Mutating a minibinder against a Brachyspira methyltransferase

The target is a class I SAM-dependent methyltransferase from Brachyspira, possibly one domain of it: MYQTQKFEYFESEIVEKINKELSYETTGKLPANLMTNAERKFVNGIIRTIKPKKILEIGVAAGGGSALILNSIKDFDNSKLYSIDYSKYYFADSTKECGHFVYDHFNNLTNKWELYTGGVAAKFIEKIGGNIDLCILDTMHLLPGEILDFLMVLPFLKKNSYSYIT

The starting binder: MTYREIIKKVAEVDIDKMTFEEQIDFVKEMIAENAKIDPEPGEMGEEALNAYLSGRKPFLLPLD

This is the structural model for those sequences.
């Protein structure tokens, strides 16, 4: 119904830095996340516009999307990211944990981050708690898993919150 | 069911052992259970499922 003003113009240098770090630090065969550069700019625009205090991310992989979000909120007081991934390990390289990109390149931002791995959102959502201002679903799970996760977290989303499903 | 009961049921399912069709059926069942508690979350879930099955684009959904 309501459509909050989409991003119009944001600091593309931050998006380019994240993309450069992802490209350099991945194996070069698969992106660390599957969002396009336009989608990353859009997510950054949403965050910079609505200034959410509590963000839920479902789907982490290497943590490229997590790094984007953490960088977008780094200067906001009382903003925090909670991330969930079904797998404990990065799908493209099982010697690496989910979120390894954040720890390797954005470790100074992890004070604003809680990472939950090894299950569907239903397993963790009660511990994370409600009052979620922004929910981002960015998973590589099989098709119904993403919708299932969305359903399970809906009661924990704050009224007038926003959800972005990729 | 209550939201907590739905959450517990979903947390106990091994979705990796389900076929695609079984997963779709399970999602539809959970949409229906959510709708019994509050129609709006159920409608949002159904819209998200239909969009996804239709080769959908990302969208922003305000909750209200």
């Amino acid at each position: 119904m309501y459509q909050t003003q989409k991003f119009e113009y944001f600091e593309s240098e931050i998006v380019e830095k994240i993309n450069k770090e992802l490209s350099y630090e991945t194996t070069g065969k698969l992106p660390a996340n599957l969002m396009t550069n336009a989608e990353r700019k859009f997510v950054n625009g949403i965050i910079r516009t609505i200034k959410p205090k509590k963000i839920l991310e479902i789907g982490v992989a290497a943590g490229g999307g997590s790094a984007l979000i953490l960088n977008s909120i780094k200067d906001f007081d009382n903003s925090k990211l909670y991330s969930i991934d079904y797998s404990k390990y990065y799908f493209a390289d099982s010697t690496k944990e989910c979120g390894h990109f954040v720890y390797d390149h954005f470790n100074n931002l992890t004070n604003k981050w809680e990472l939950y791995t090894g299950g569907v959102a239903a397993k963790f959502i009660e511990k994370i708690g409600g009052n979620i201002d922004l929910c981002i679903l960015d998973t590589m799970h099989l098709l119904p898993g993403e919708i299932l996760d969305f359903l399970m977290v809906l009661p924990f989303l704050k009224k007038n919150s926003y959800s972005y499903i990729t | 069911m209550t939201y907590r009961e739905i959450i517990k049921k979903v947390a106990e399912v091994d979705i990796d052992k389900m076929t695609f069709e079984e997963q779709i059926d399970f999602v539809k069942e959970m949409i229906a259970e959510n709708a019994k508690i509050d129609p709006e979350p159920g409608e949002m879930g159904e819209e998200a499922l239909n969009a996804y099955l239709s080769g959908r684009k990302p969208f922003l959904l305000p909750l209200d």

Every structure here is computed, and every verdict on binding comes from a predicted interface, not a measurement.

1. What does L53Y do in the binder's third helix, where L53 has no lasting target contact? It ranks far below the parent, the best design so far. The variant has no reliable pose, so contacts cannot explain why.

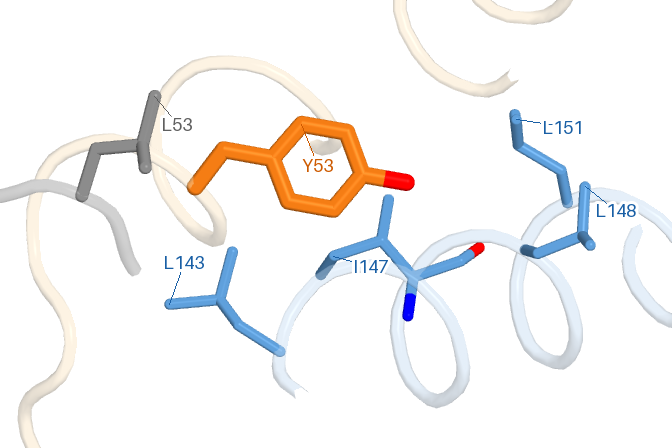
L53Y laid onto the parent's pose near target L143, I147, L148 and L151, with the old side chain gray, the new one orange and the target's residues blue. In every panel, a dashed line is a polar contact in that particular model; the text counts only contacts that most of the models share.

2. What about I7L with F59L, where first-helix I7 touches target A122 and F156, and strand residue F59 grazes target S163, Y164 and I165? The pair is predicted to be tolerated, and the parent stays. L7 adds target I125, E126 and M152, while L59 makes no persistent contact.

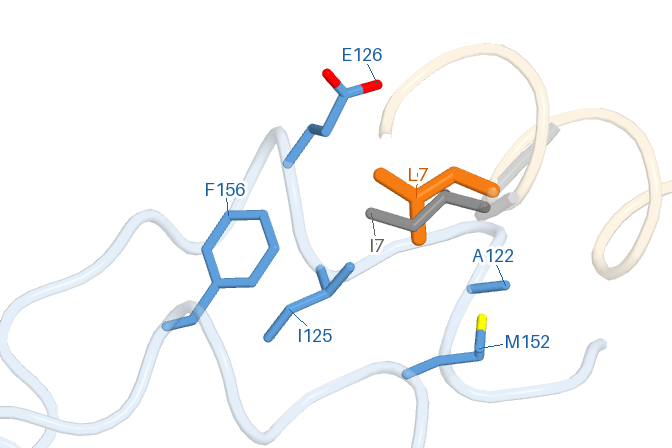
I7L beside target A122, I125, E126, M152 and F156.

3. How does L53A fare, shrinking that leucine with no stable target contact? The predicted effect is negative, again without a dependable pose. Since larger and smaller replacements both lose, L53 may support the binder's own fold.

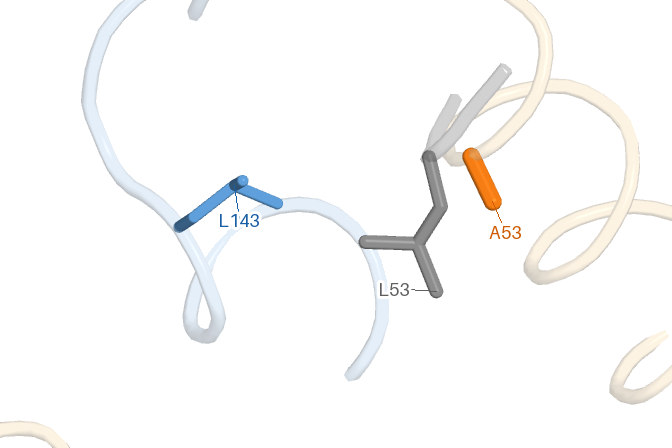
L53A near target L143.

4. Suppose we combine I31Q and P62I, replacing a second-helix contact with target L151 and a strand contact with target Y162? The variant ranks far lower. No trustworthy pose emerges; a polar glutamine against leucine or a reshaped strand could be responsible.

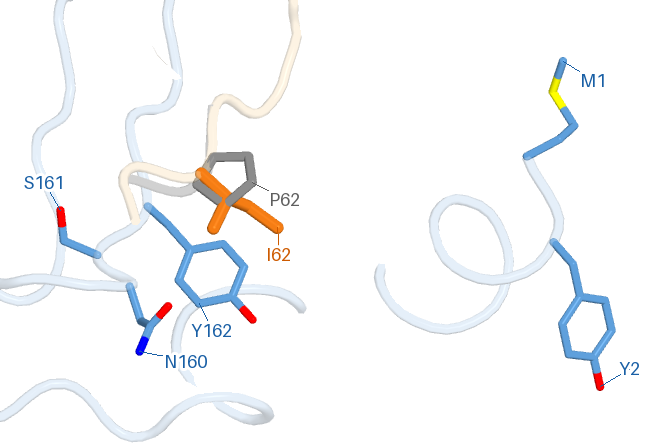
P62I near target N160, S161 and Y162.

5. What if I7L, at target A122 and F156, comes with P41Y, where the third helix meets target L154? The modelled interaction gets stronger, and this becomes the parent. L7 touches target A122, E126 and M152, while Y41 spans L154 and P155. Binder Y3 gains a hydrogen bond to the target's M152 backbone. The ring's wider nonpolar coverage may help, though neither mutation is tested alone.

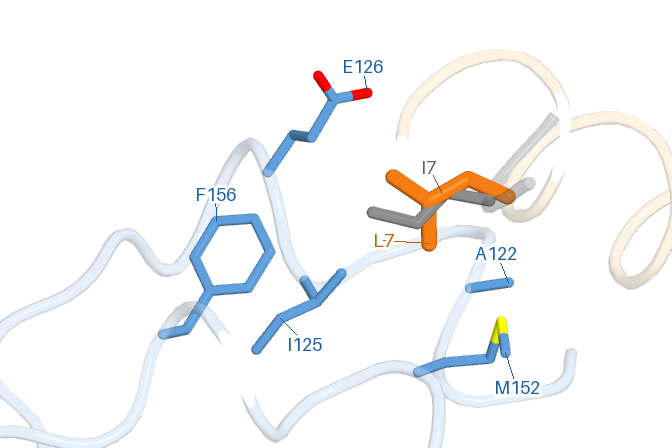
I7L against target A122, E126 and M152.

6. What follows from F59W, given that F59 now rests on target I165 and hydrogen-bonds to it backbone to backbone? The predicted effect is neutral, so F59 stays. W59 keeps the bond and leans on target M1 instead. Backbone pairing probably matters more here than ring size.

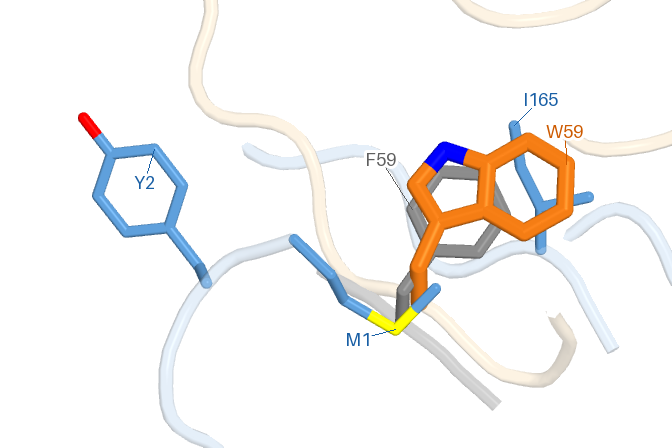
F59W near target M1, Y2 and I165.

7. What happens with Y41S and L63S, when Y41 covers target L154 and P155, and L63 touches target L157 and pairs with the S161 backbone? The pair is predicted to be damaging. S41 only brushes the target, and S63 gains hydrogen bonds to target S161 but leaves L157. The new bonds apparently cannot repay the lost nonpolar packing.

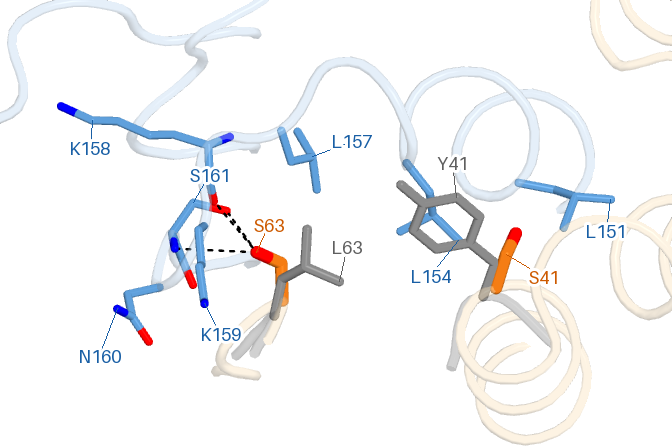
L63S and Y41S near target L151, L154, L157 and S161.

8. Consider F20Q and L61I: what changes when second-helix F20 touches target L143, and L61 touches target F150 and pairs with the S163 backbone? The ranking hardly moves, and the parent stands. I61 preserves both interactions, whereas Q20 makes no regular contact, suggesting that the ring contributes little.

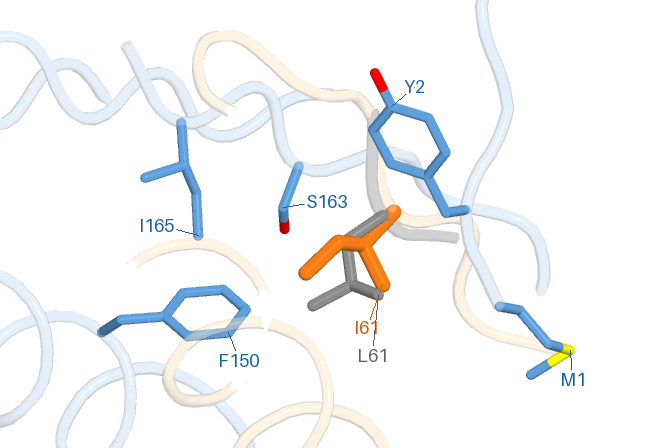
L61I beside target F150, S163 and I165.

9. And F26L alone, where the second helix lies on target L148? It ranks higher and is carried forward. L26 still touches L148, while binder M30 gains target M152 and binder A11 gains target K123. The smaller side chain may let the helices settle more snugly.

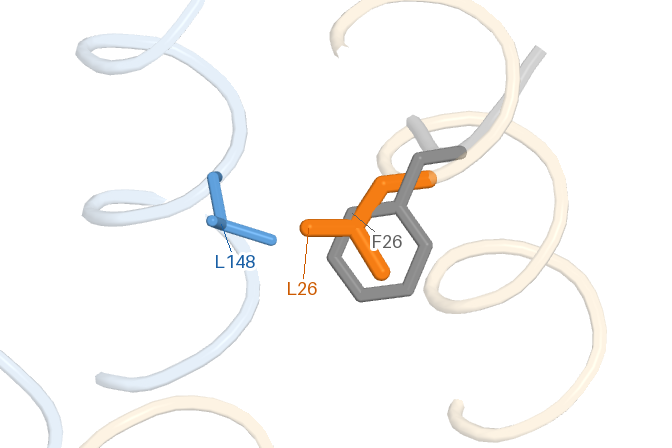
F26L against target L148.

10. What does R4K do where the first helix forms a salt bridge with target E126? The mutation is predicted to be tolerated, but is not adopted. Lysine keeps the bridge, so either positive charge seems to serve. Binder L63 loses its contacts without evident cost.

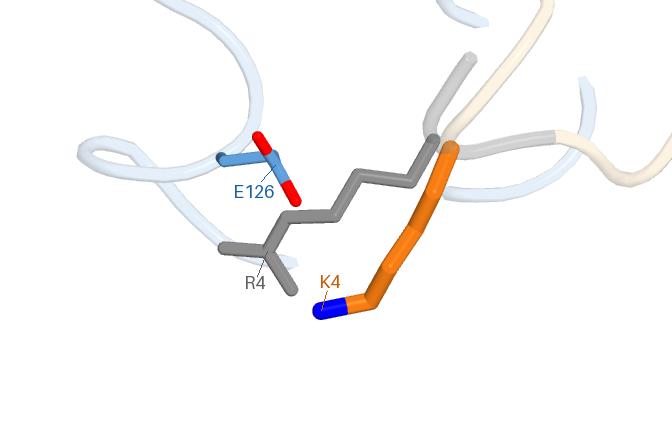
R4K facing target E126.

11. How do N34L and F59L fare, when second-helix N34 hydrogen-bonds to the target's L151 backbone and F59 both touches and pairs with target I165? The predicted effect is positive, giving a new parent. L34 packs against L151, L59 retains the backbone bond, and binder Q23 gains a hydrogen bond to the target's G145 backbone. A nonpolar residue plausibly suits L151, but the credit belongs to the pair.

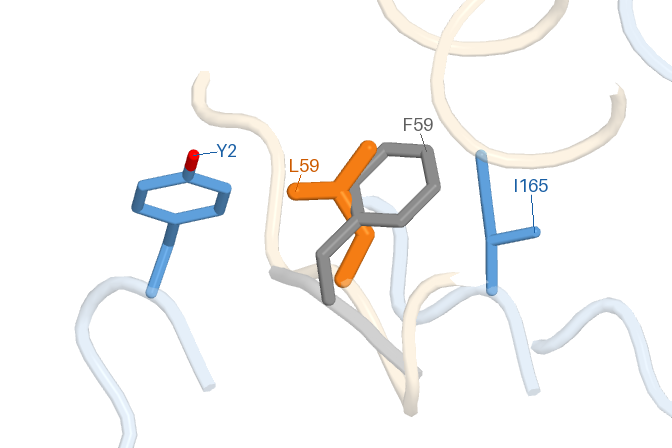
F59L near target Y2 and I165.

12. What comes of I6T, where the first helix presses on target M152? The modelled interaction gets much weaker. T6 no longer holds M152, and binder Y3 and M30 lose target F156 and L148 respectively. Threonine is probably too short and polar for this hydrophobic patch.

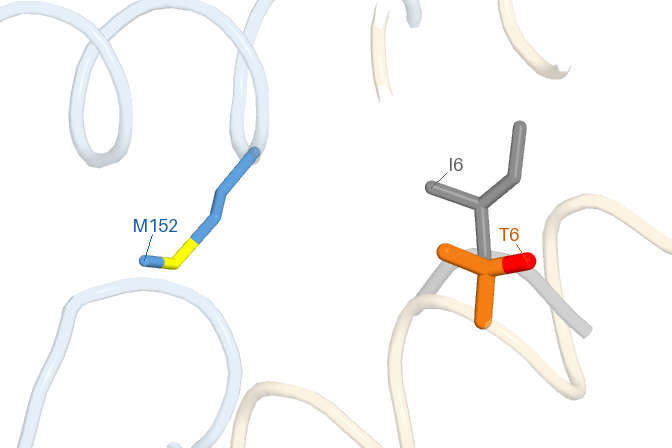
I6T near target M152.

13. What if Y41F removes the hydroxyl from the ring covering target L154 and P155? The design ranks level with the parent, which keeps Y41. F41 makes the same contacts, so the ring appears to do the work.

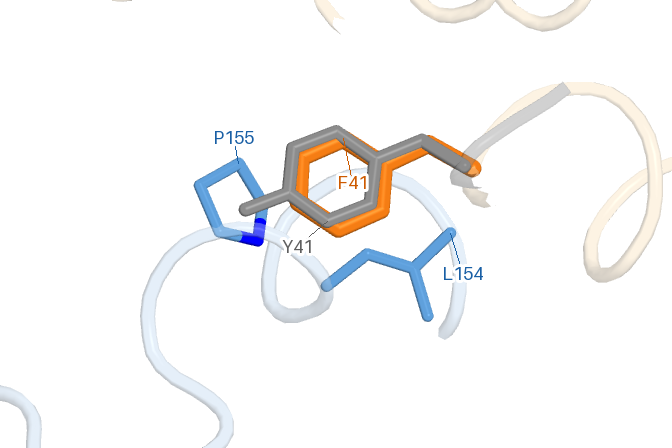
Y41F beside target L154 and P155.

14. Now take L7F and L26F: what happens where L7 meets target A122, I125, E126 and M152, and L26 meets target L148? The pair is predicted to be severely damaging. F7 adds target F156 and F26 keeps L148, but binder Y3, M30 and I31 lose target F156, M152 and L151 respectively. The rings may crowd their neighbours aside, consistent with step 9's preference for L26.

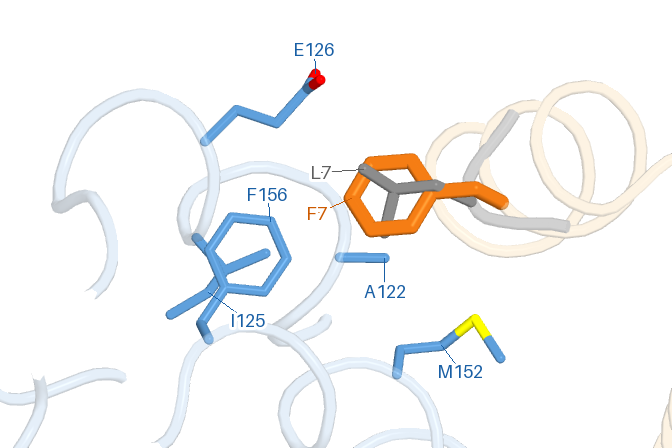
L7F among target A122, I125, E126, M152 and F156.

15. What about L49I with L61K, where third-helix L49 skims target I147, and L61 touches target F150 and pairs with the S163 backbone? This variant ranks lower. I49 still skims I147, but K61 loses both interactions and merely grazes the target's N-terminus and S161. A charge probably suits this nonpolar site poorly, whereas isoleucine kept the contacts in step 8.

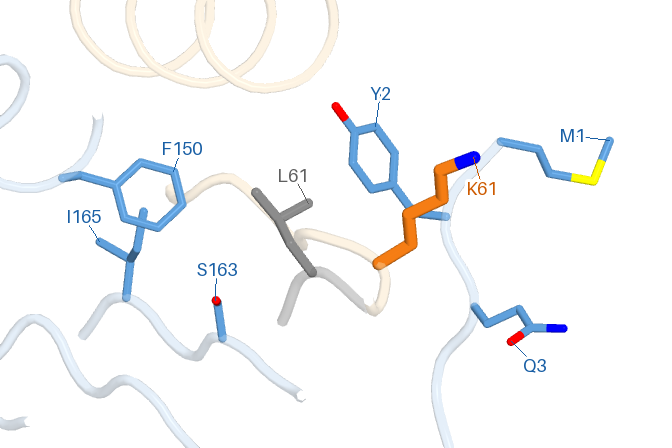
L61K near target M1, Y2, Q3, F150 and S163.

16. Where do I15V and L60A lead, when loop residue I15 touches target Y86 and strand residue L60 nestles among target F7, Y162 and Y164? The modelled interaction weakens. V15 keeps Y86, while A60 has no lasting contact. Emptying that aromatic cluster is the likelier cause.

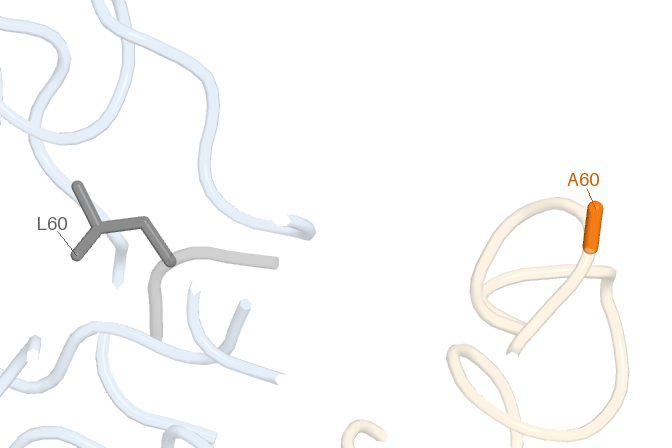
L60A, with the old binder laid onto the new pose and no target residue close enough to draw.

17. How about L34Q and L60I, changing the leucine on target L151 and the one among target F7, Y162 and Y164? The predicted effect is negative. Q34 trades packing for a hydrogen bond to the L151 backbone, much like the original asparagine. I60 touches target F42 and Y164, leaving F7 and Y162. Either mutation could account for the drop.

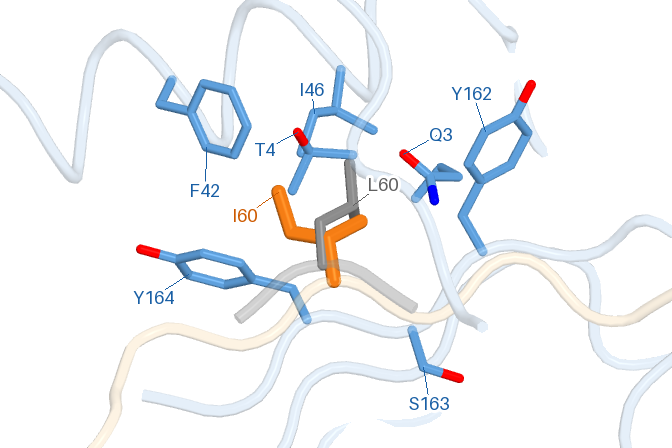
L60I near target F42, Y162 and Y164.

18. What do Y3R and I37M do, when binder Y3 touches target P155 and F156 and hydrogen-bonds to the M152 backbone, while second-helix I37 has no regular contact? They are predicted to be advantageous, and both join the parent. R3 keeps the packing without the bond, and M37 and binder L34 now reach P155. Fuller coverage of this proline may explain the joint gain.

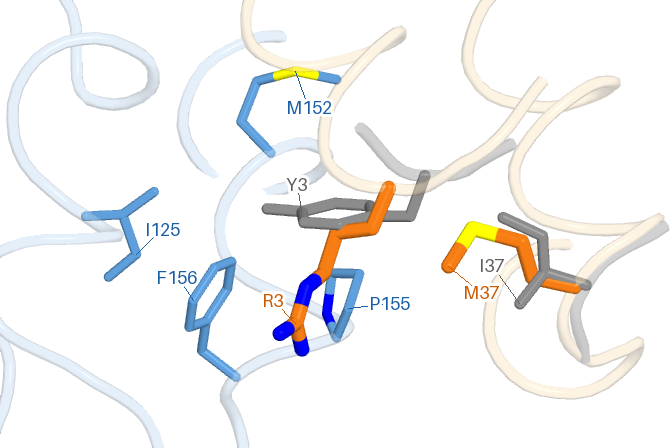
Y3R and I37M near target M152, P155 and F156.

19. What results from I15V with F20Y, where I15 touches target Y86 and F20 now touches target P144? The prediction is essentially unchanged, and the parent remains. V15 holds Y86, and Y20 moves to target L143. Both positions seem forgiving, which further implicates L60A in step 16.

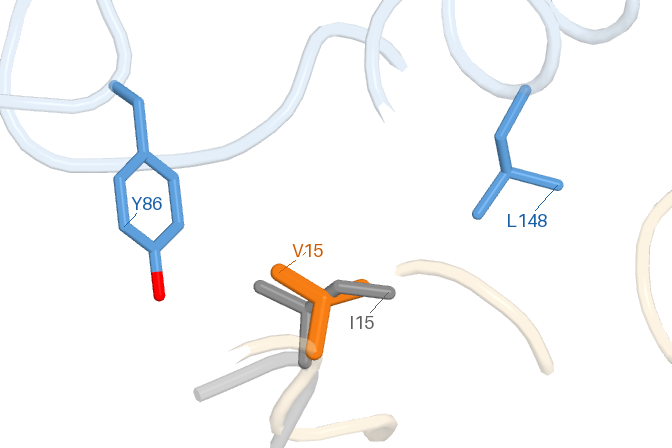
I15V near target Y86 and L148.

The best design comes from step 18, carries Y3R, I7L, F26L, N34L, I37M, P41Y and F59L, and ranks far above the start, with a confidently predicted interface: MTRREILKKVAEVDIDKMTFEEQIDLVKEMIAELAKMDPEYGEMGEEALNAYLSGRKPLLLPLD

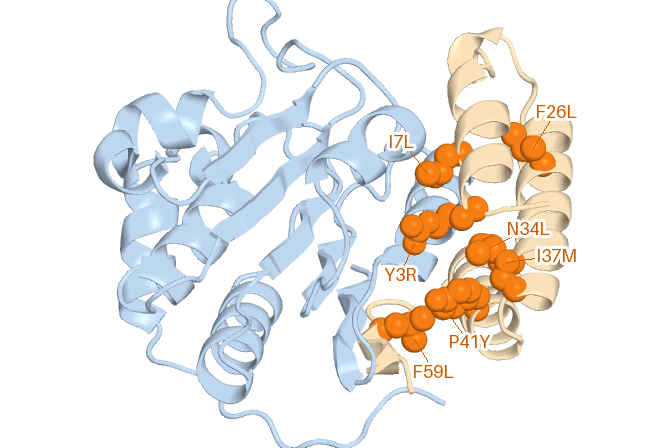
The final complex, with the target pale blue, the binder pale orange and side chains that differ from the start as orange spheres.

What does this target want? The predictions favor close nonpolar packing on its helical face around A122, L148, L151, M152, L154 and P155. On the binder, that means isoleucine at 6, leucine at 7, 26 and 34, the retained I31, and an aromatic ring at 41, with R3 and M37 together around target P155. Either arginine or lysine at 4 can meet target E126.

They also favor a binder strand that pairs its backbone with target N160, S161, S163 and I165. Binder L60 fills the aromatic cluster, leucine or isoleucine at 61 covers target F150, and L63 reaches target L157. Binder positions 15, 20 and 59 allow some variety.

The modelled results argue against threonine at 6, phenylalanine at 26, and tyrosine or alanine at 53, even though L53 makes no lasting target contact. With less certainty, because these mutations come in pairs, they discourage a ring at 7, alanine at 60, lysine at 61, and polar replacements for the packing residues at 31, 34, 41 and 63.